Fitting a nanobody to an archaeal DUF424 family protein

The chemical problem at this site is to cover exposed nonpolar side chains while satisfying the polar groups around them. The target, an archaeal DUF424 family protein, presents leucine, methionine and tryptophan beside a short loop with accessible backbone groups, bordered by both acidic and basic residues. All structures and outcomes here are computed predictions, and none has been tested experimentally.

Target sequence: MVIVGDDMVAKVRVNMFPCENKTEIEVVSNSDGDFIITVVSSCAKAKKFIEGLNPLSLTDLSNKSESKIFKKFIESDMSANCLVLSGVLTAGWVEAGMIARSMAKKGVPLSIEFIE

Starting nanobody: QVQLQESGGGLVQAGGSLRLSCAASGSISSFNFIGWYRQAPGKLRELVAAILGYGRIYYADSVKGRFTISRDNAKNTVYLQMNSLKAEDTAVYYCNALLSNDDVFADYWGQGTQVTVSS

Structure prediction before any mutation:
């Protein structure tokens, strides 16, 4: 299987105003069929959360109760409402083919908005 | 709107086999994920087997070597062949599918089919 990320379609930016930190997460498949996260972040908590997660399996992306992503988030210092968890899952779902690459290429944000 | 209909559940002796079917009202070749979850009484729903985008296949460790997922695109049906059944396989089995394209992300579930494995 030769699906190597090109054009950065399995990469997300996490924006959570008024948090001043910037986090970019990319997920790519390796030759073993596992998923590898890379992160660029100004947030030490986000970097620590992602450190040691690799490699991810399909179980980690698809089965909440057995996912080491969810287990590590629960054990972490991350705020419970931090969107980095969703960022990892979303980038992973694009790479796994669970979210269409054409949808990801549109660049439409997934968002939470304060409203009146 | 896509509809998913499971069939093939029932009562079976330990060591026996069953084949579950999930018939879709639309083309299954368009799904980014189609697979089977199960839920035993008092437990969380767990993913058992799936066919993902690019043809990747997943099995939970508890079923590897015993269960086989497959699809027939002409019949718009996904199958779960369950061999060497154990009492701990007793659960309601649900078919689940994800459709994602330029404008749509949708998550479809069947109603479930009961599998009961007796000793």
């Amino acid at each position: 299987m030769v699906i190597v990320g090109d054009d950065m379609v399995a990469k997300v930016r996490v924006n959570m105003f008024p948090c001043e930190n910037k986090t970019e997460i990319e997920v790519v498949s390796n030759s073993d069929g596992d998923f590898i996260i890379t992160v660029v972040s100004s947030c030490a908590k986000a970097k620590k959360f992602i450190e040691g997660l690799n490699p991810l399996s399909l179980t980690d992306l698809s089965n909440k109760s057995e996912s080491k992503i969810f287990k590590k988030f629960i054990e972490s210092d991350m705020s419970a409402n931090c969107l980095v968890l969703s960022g990892v899952l979303t980038a992973g779902w694009v790479e796994a083919g669970m979210i269409a690459r054409s949808m990801a290429k549109k660049g439409v944000p997934l968002s939470i908005e304060f409203i009146e | 709107q896509v509809q998913l209909q499971e069939s093939g559940g029932g009562l079976v002796q330990a060591g026996g086999s069953l084949r579950l079917s999930c018939a879709a009202s639309g083309s299954i070749s368009s799904f980014n994920f189609i697979g089977w979850y199960r839920q035993a009484p008092g437990k969380l729903r767990e993913l058992v087997a799936a066919i993902l985008g690019y043809g990747r296949i997943y099995y939970a460790d508890s079923v590897k070597g015993r269960f086989t997922i497959s699809r027939d695109n002409a019949k718009n049906t996904v199958y779960l062949q369950m061999n060497s059944l154990k009492a701990e396989d007793t659960a309601v089995y649900y078919c689940n599918a994800l459709l994602s394209n330029d404008d749509v992300f949708a998550d479809y579930w069947g109603q479930g089919t009961q599998v009961t494995v007796s000793s």

Numbering runs sequentially along each chain, not by an antibody scheme. Every replacement is in the binder, and each mutant is made from and compared with the incumbent, the best design so far. Initially, binder Asn32, Phe33, Leu52 and Leu98 surround target Met98, CDR2 covers target Leu58, and CDR3 reaches target Trp93 and Lys106.

The first mutant combines Leu52 to Val and Tyr54 to Trp in CDR2 with Ser100 to Arg and Asp102 to Asn in CDR3, and the calculation disfavors it. The original residues cover target Leu58 and Met98 and hydrogen-bond to target Ala100, Arg101, Ser102 and Lys106. No reliable pose emerges, so what the new side chains do is unknown.

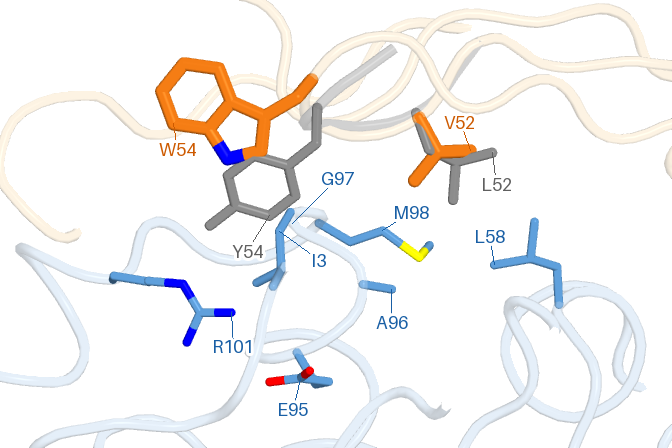
Leu52 to Val and Tyr54 to Trp, overlaid on the earlier pose near target Leu58, Met98 and Arg101, with old side chains gray, new ones orange and target residues blue. Dashes in these pictures mark polar contacts in a single prediction; the discussion ignores those that don't recur across predictions.

Asn32 to Leu in CDR1, with Tyr58 to Ser and Asp102 to Ser, is computed to be unfavorable. Leucine cannot supply asparagine's hydrogen bond to the target Gly97 backbone, and serine lacks the ring that covers target Leu58. Either loss could matter, but the binder's placement is uncertain.

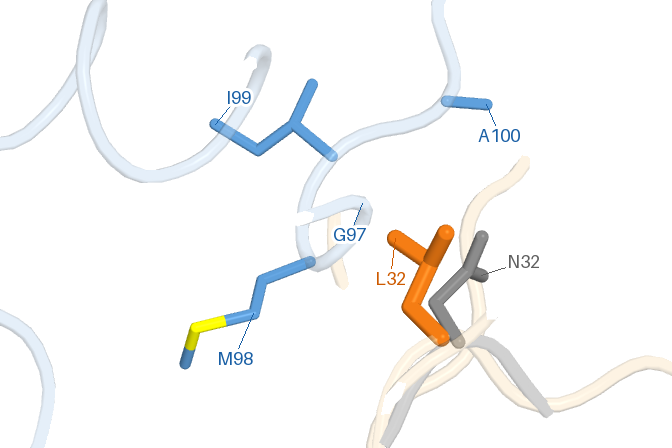
Asn32 to Leu, overlaid on the earlier pose near target Gly97 and Met98.

Asn32 to Leu with Phe33 to Gln and Leu52 to Asp is expected to reduce affinity. All three original residues touch target Met98, and the mutant has no dependable pose. Putting a carboxylate against that nonpolar patch may be costly.

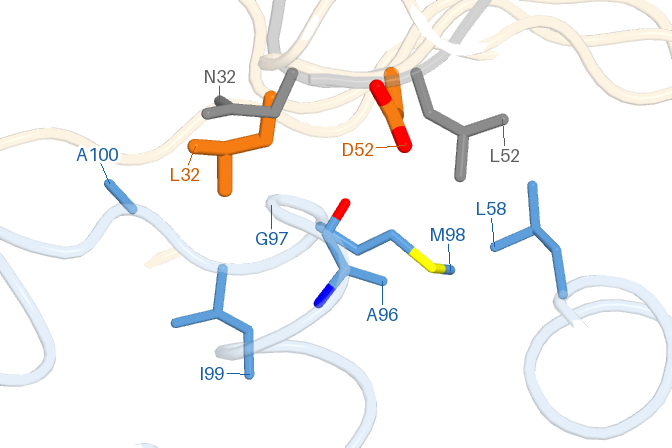
Asn32 to Leu and Leu52 to Asp near target Leu58 and Met98.

The calculation disfavors Phe33 to Leu paired with Leu98 to Lys in CDR3. Both alter the cover over target Met98, one removing a ring and the other adding a charge. Without a trustworthy complex, their effects cannot be separated.

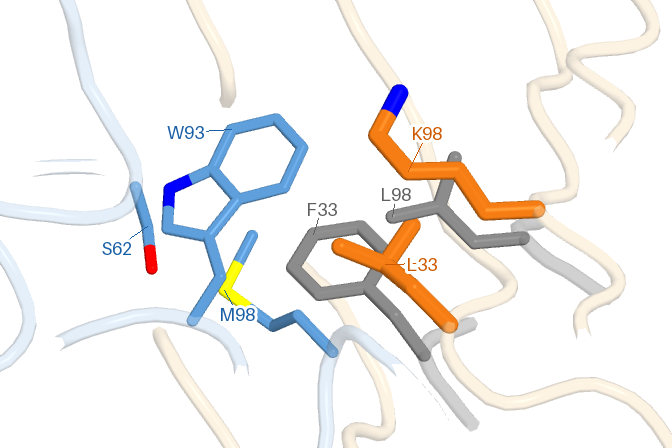
Leu98 to Lys and Phe33 to Leu near target Trp93 and Met98.

Tyr58 to Val with Asp102 to Ile is computed to be unfavorable. Neither new side chain can make the former hydrogen bonds to target Thr59 and Ser102, which may explain why the model cannot settle on a pose.

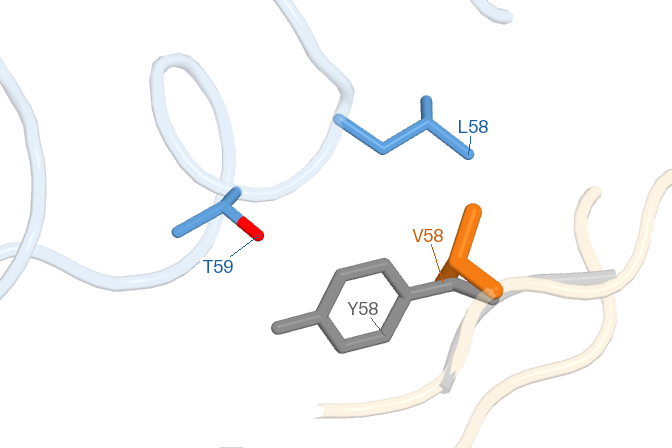
Tyr58 to Val, overlaid on the earlier pose near target Leu58 and Thr59.

Gly53 to Ser, Tyr58 to His and Asp102 to Glu together are favored by the calculation and become the incumbent. Histidine, like tyrosine, offers a ring to target Leu58 and a hydrogen bond to target Thr59. Glu102 lies against target Ser102 and bonds to it through its own backbone, while Ser53 only grazes target Gly97. These conservative changes preserve much of the chemistry, but the source of the gain is unclear.

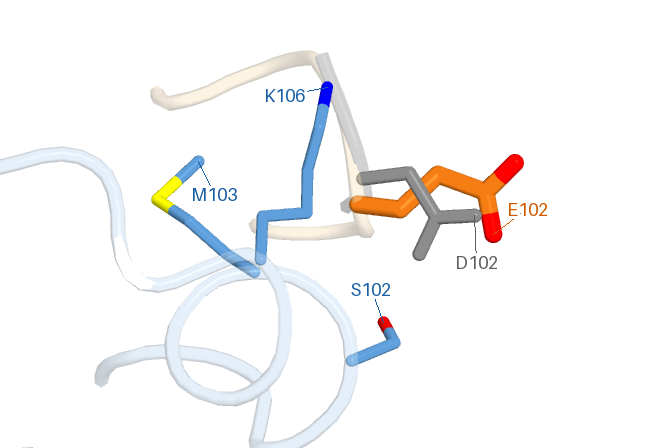
Asp102 to Glu near target Ser102, Met103 and Lys106.

Leu52 to Thr, Arg56 to Ile, Leu98 to Lys and Asp103 to Ile are expected to enhance affinity, and all four carry forward. Thr52 keeps its contact with target Leu58 and adds a hydrogen bond to the target Ala96 backbone, a dual role leucine cannot play. Ile56 trades arginine's contacts with target Gly33 and Phe35 for packing on Ala96. Lys98 still lies against target Trp93 and Met98, presumably through its hydrocarbon stem, so lysine is tolerated in this setting. Ile103 gives up a salt bridge to target Lys106. Elsewhere, the framework gains contacts with target Asn63, while binder Asn32 and Ser100 lose hydrogen bonds.

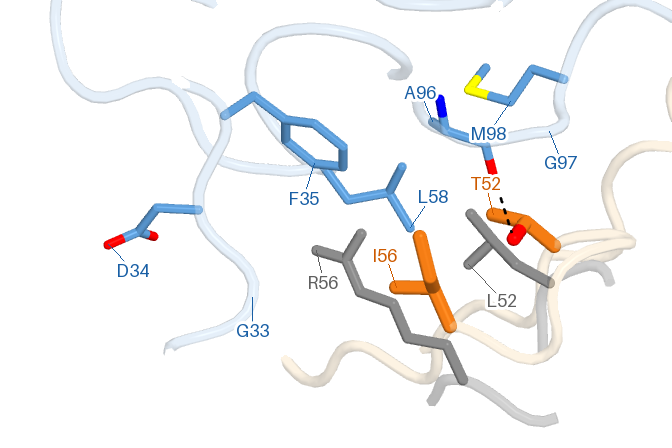
Leu52 to Thr and Arg56 to Ile near target Phe35, Leu58 and Ala96.

Phe31 to Met with Tyr54 to Arg is computed to be favorable and becomes the incumbent. Arg54 keeps tyrosine's packing along target Glu95 to Gly97. It exchanges a hydrogen bond to target Arg101 for a salt bridge and a hydrogen bond to the backbone at Glu95, which plausibly outweigh having Arg101's like charge nearby. Binder Asn32 also regains its bond to target Gly97. Position 31 makes no lasting contact either way, so arginine is the likelier contributor.

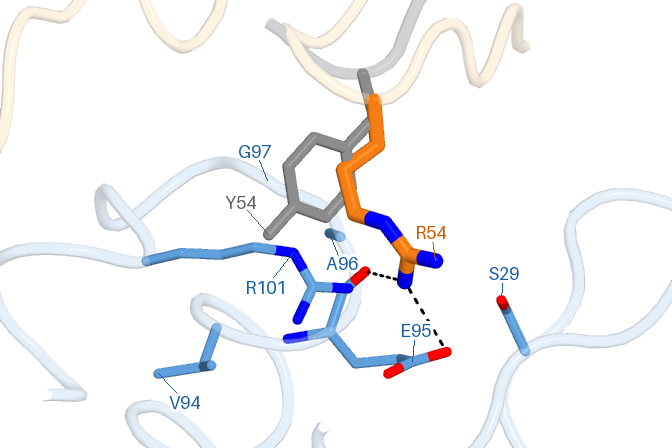
Tyr54 to Arg near target Glu95 and Arg101.

The calculation strongly disfavors Phe33 to Tyr, Ile56 to Thr and Phe105 to His. Tyr33 keeps its packing and adds a hydrogen bond to target Ser62, but Thr56 gives up isoleucine's firm contact with target Phe35 and Ala96. His105 merely brushes target Trp93, where phenylalanine had no steady contact. The lost nonpolar packing may outweigh the extra bond.

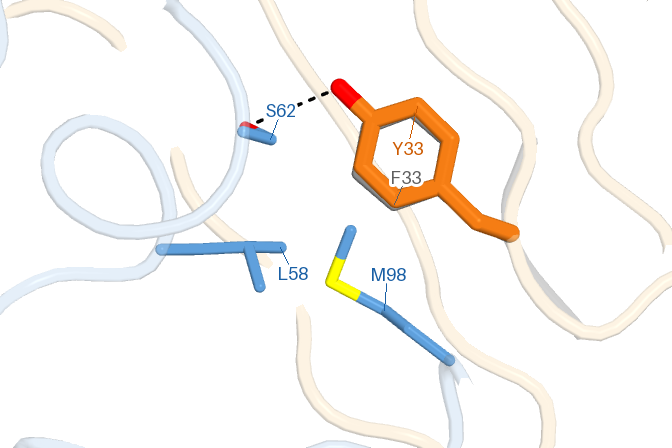
Phe33 to Tyr near target Leu58, Ser62 and Met98.

Asn32 to Tyr, Thr52 to Asn, Glu102 to Pro and Phe105 to Val are expected to reduce affinity sharply. The first three replace residues that hydrogen-bond to target Gly97, Ala96 and Ser102, and proline also restricts the CDR3 backbone. No credible pose remains to show which matters.

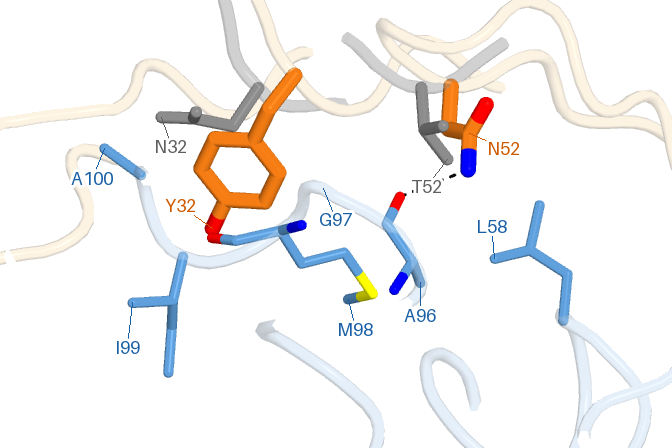
Asn32 to Tyr and Thr52 to Asn near target Ala96, Gly97 and Met98.

Phe33 to Ile, Ser53 to Val, Arg54 to Phe and Lys98 to His are computed to be highly unfavorable. Ser53 in the incumbent now bonds to the target Gly97 backbone. Valine cannot do that, nor can phenylalanine pair with target Glu95. Both losses are plausible causes, though the binding geometry is unresolved.

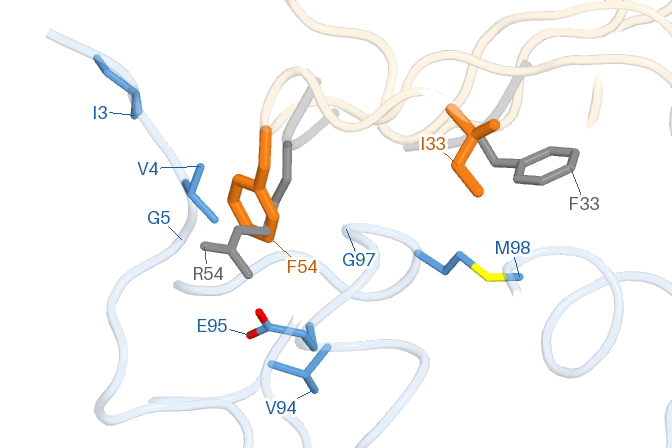
Arg54 to Phe and Phe33 to Ile near target Glu95, Gly97 and Met98.

Asn32 to Gly, Phe33 to Tyr, Ile56 to Met and Phe105 to Ile are heavily disfavored by the calculation. Met56 spreads over target Ser29, Gly33 and Phe35, and Ile105 reaches target Trp93, Met98 and Ile99. However, Gly32 loses the bond to target Gly97, Tyr33 bonds to target Ser62 but leaves Leu58, and the framework loses bonds to target Asn63 and Ser65. The added packing apparently cannot compensate.

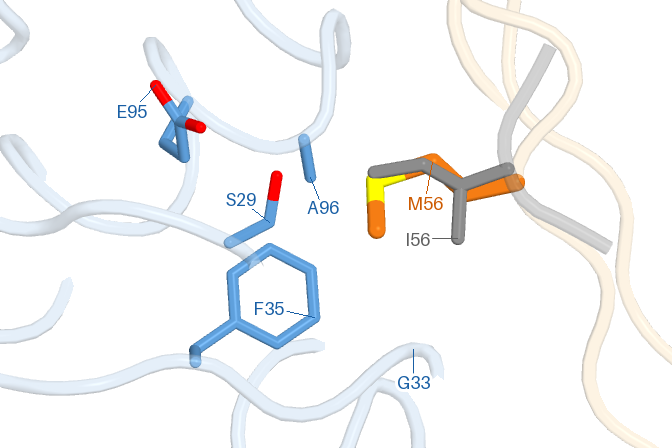
Ile56 to Met near target Ser29, Gly33 and Phe35.

A large drop in affinity is expected from Lys98 to Leu with Glu102 to Val. Leucine touches the same target Trp93 and Met98 as lysine. Valine stays against target Met103 and Lys106 but lacks the hydrogen bond to Ser102, and binder Ser100 loses its packing on target Ile99. The contacts suggest position 102, without isolating it.

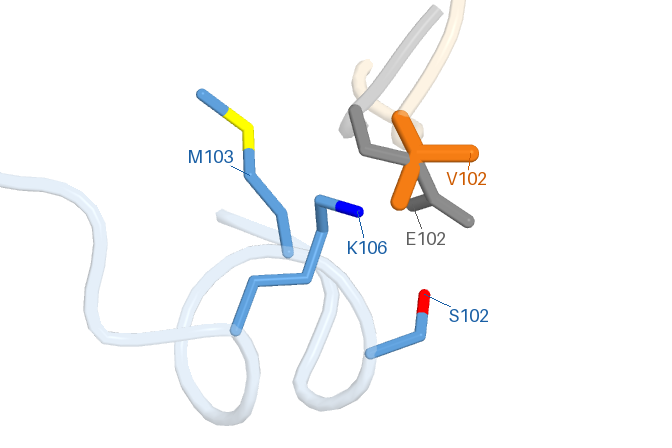
Glu102 to Val near target Ser102, Met103 and Lys106.

Ile56 to Met with Glu102 to Thr is computed to be very unfavorable. Methionine keeps the contacts with target Phe35 and Ala96, whereas threonine only skims target Met103, perhaps being too short to replace glutamate. Binder Arg54 also loses some packing, and Ser100 loses a backbone bond to target Ala100.

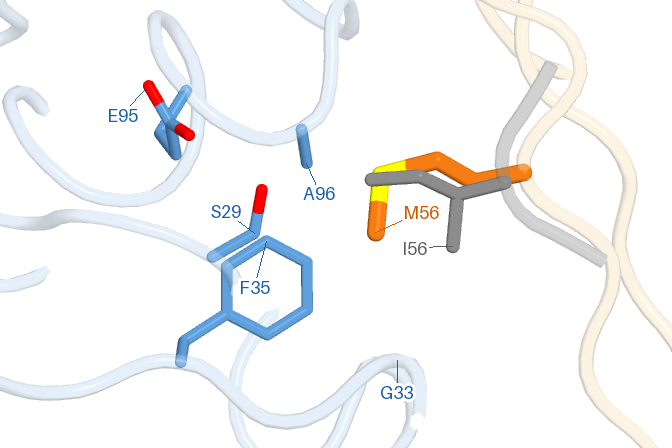
Ile56 to Met near target Phe35 and Ala96.

The calculation strongly disfavors Ser53 to His with Glu102 to Met. Histidine loses the bond to target Gly97, and methionine retains packing on target Met103 and Lys106 but no bond to Ser102. Binder Phe105 gains contact with target Trp93, which seems a poor exchange for two hydrogen bonds.

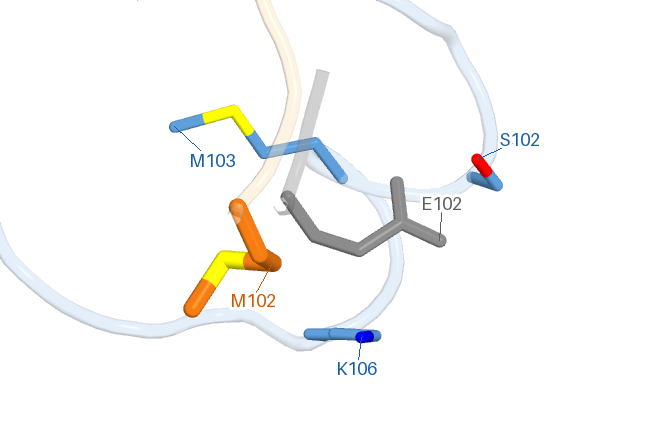
Glu102 to Met near target Ser102, Met103 and Lys106.

Ala50 to Met, Ser53 to Thr, Arg54 to Lys and Glu102 to Arg are expected to reduce affinity greatly. The model finds no convincing pose. Methionine may crowd target Leu58, which alanine just touches, and Arg102 would bring a positive charge toward target Lys106, so the two conservative replacements cannot be judged alone.

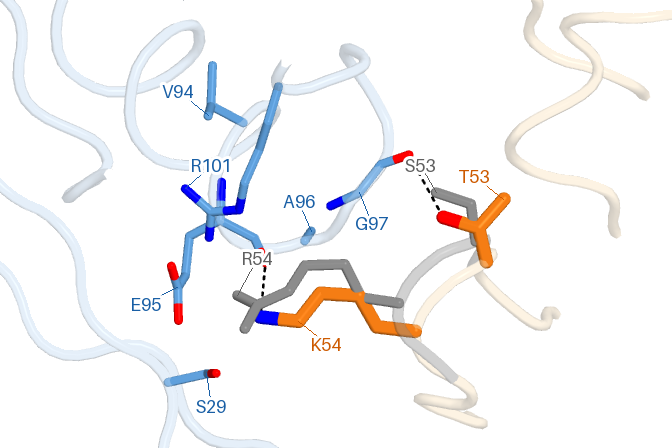
Arg54 to Lys and Ser53 to Thr near target Glu95, Gly97 and Arg101.

Arg54 to Phe with Lys98 to Glu is computed to be strongly unfavorable. The pair removes the partner for target Glu95 and puts a carboxylate where the binder meets target Trp93 and Met98. Either could explain why the complex is poorly defined.

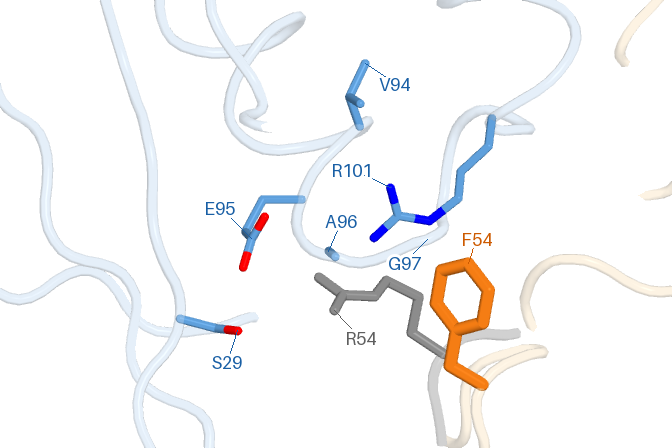
Arg54 to Phe, overlaid on the earlier pose near target Glu95 and Arg101.

Val104 to Tyr with Ala106 to Gly, both in CDR3, is favored by the calculation and becomes the incumbent. Neither original residue has a steady contact, and afterward only Tyr104 lightly touches target Met103. Binder Ser100 now packs against target Ala100 and bonds to it through its side chain instead of its backbone, while Glu102 switches to a backbone bond with target Ser102. The benefit may therefore come indirectly, from loop shape.

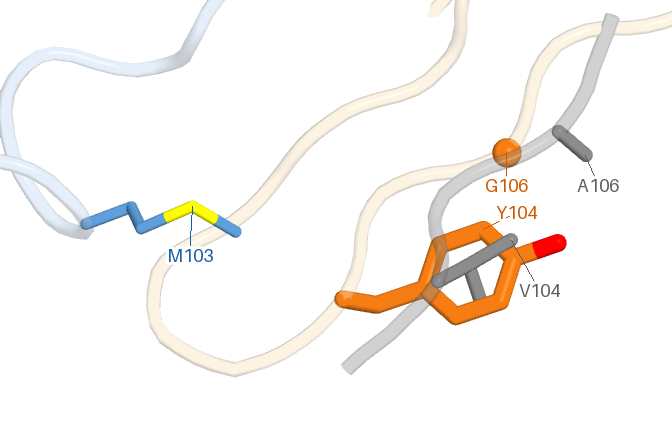
Val104 to Tyr and Ala106 to Gly with target Met103.

Ser53 to Arg with Arg54 to Leu is expected to reduce affinity markedly. Arg53 loses serine's bond to target Gly97 and finds no stable partner, while Leu54 keeps only the packing on Gly97. The framework also loses bonds to target Asn63 and Glu66. Moving the arginine one position along does not preserve the salt bridge to target Glu95.

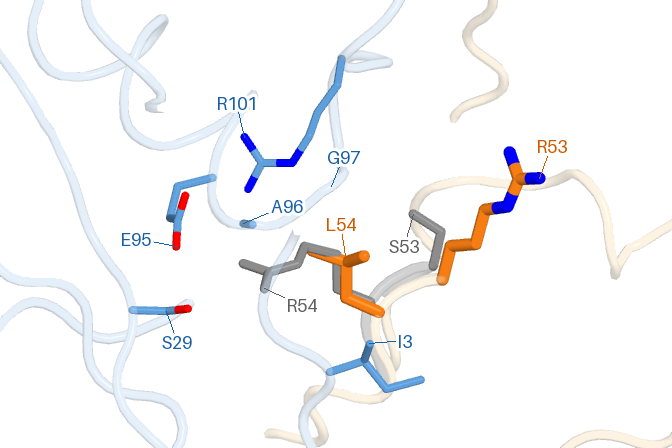
Arg54 to Leu and Ser53 to Arg near target Glu95, Gly97 and Arg101.

The best design overall is the incumbent that adds Tyr104 and Gly106 to the earlier accepted replacements. The calculation favors it by a wide margin over the start and models its interface with confidence.

Final nanobody: QVQLQESGGGLVQAGGSLRLSCAASGSISSMNFIGWYRQAPGKLRELVAAITSRGIIHYADSVKGRFTISRDNAKNTVYLQMNSLKAEDTAVYYCNAKLSNEIYFGDYWGQGTQVTVSS

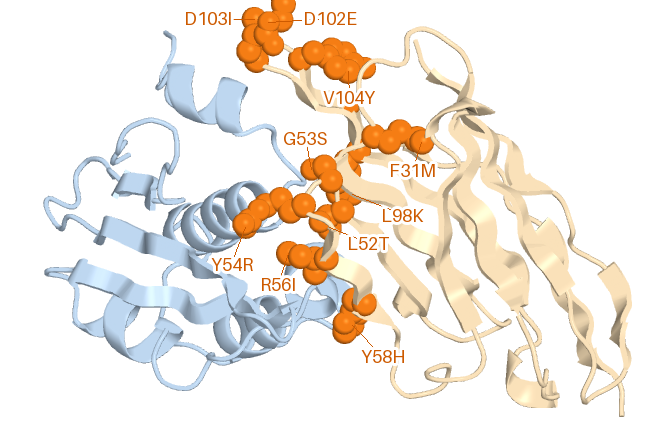
The whole final complex, with the target pale blue, the binder pale orange and side chains that differ from the start as orange spheres.

For this target, the predictions favor nonpolar cover combined with well-placed hydrogen bonds, although the replacements come in groups and individual preferences remain inferences. Binder Phe33 and Lys98 cover target Met98, Lys98 and Phe105 meet target Trp93, and Ile56 rests on target Phe35 and Ala96. Small polar side chains at binder positions 32, 52, 53 and 100 bond to the target backbone at Ala96, Gly97 and Ala100. Arginine at 54 pairs with target Glu95, a hydrogen-bonding ring at 58 serves target Leu58 and Thr59, and glutamate at 102 fits beside target Ser102 and Lys106. Framework residues add support around target Asn63 and Ser65.

The calculations argue against bulky or nonpolar substitutes for those small polar residues, acidic side chains against target Met98, and giving up Arg54 or Glu102. Extra packing or a new hydrogen bond is not expected to pay when it comes at the cost of these contacts.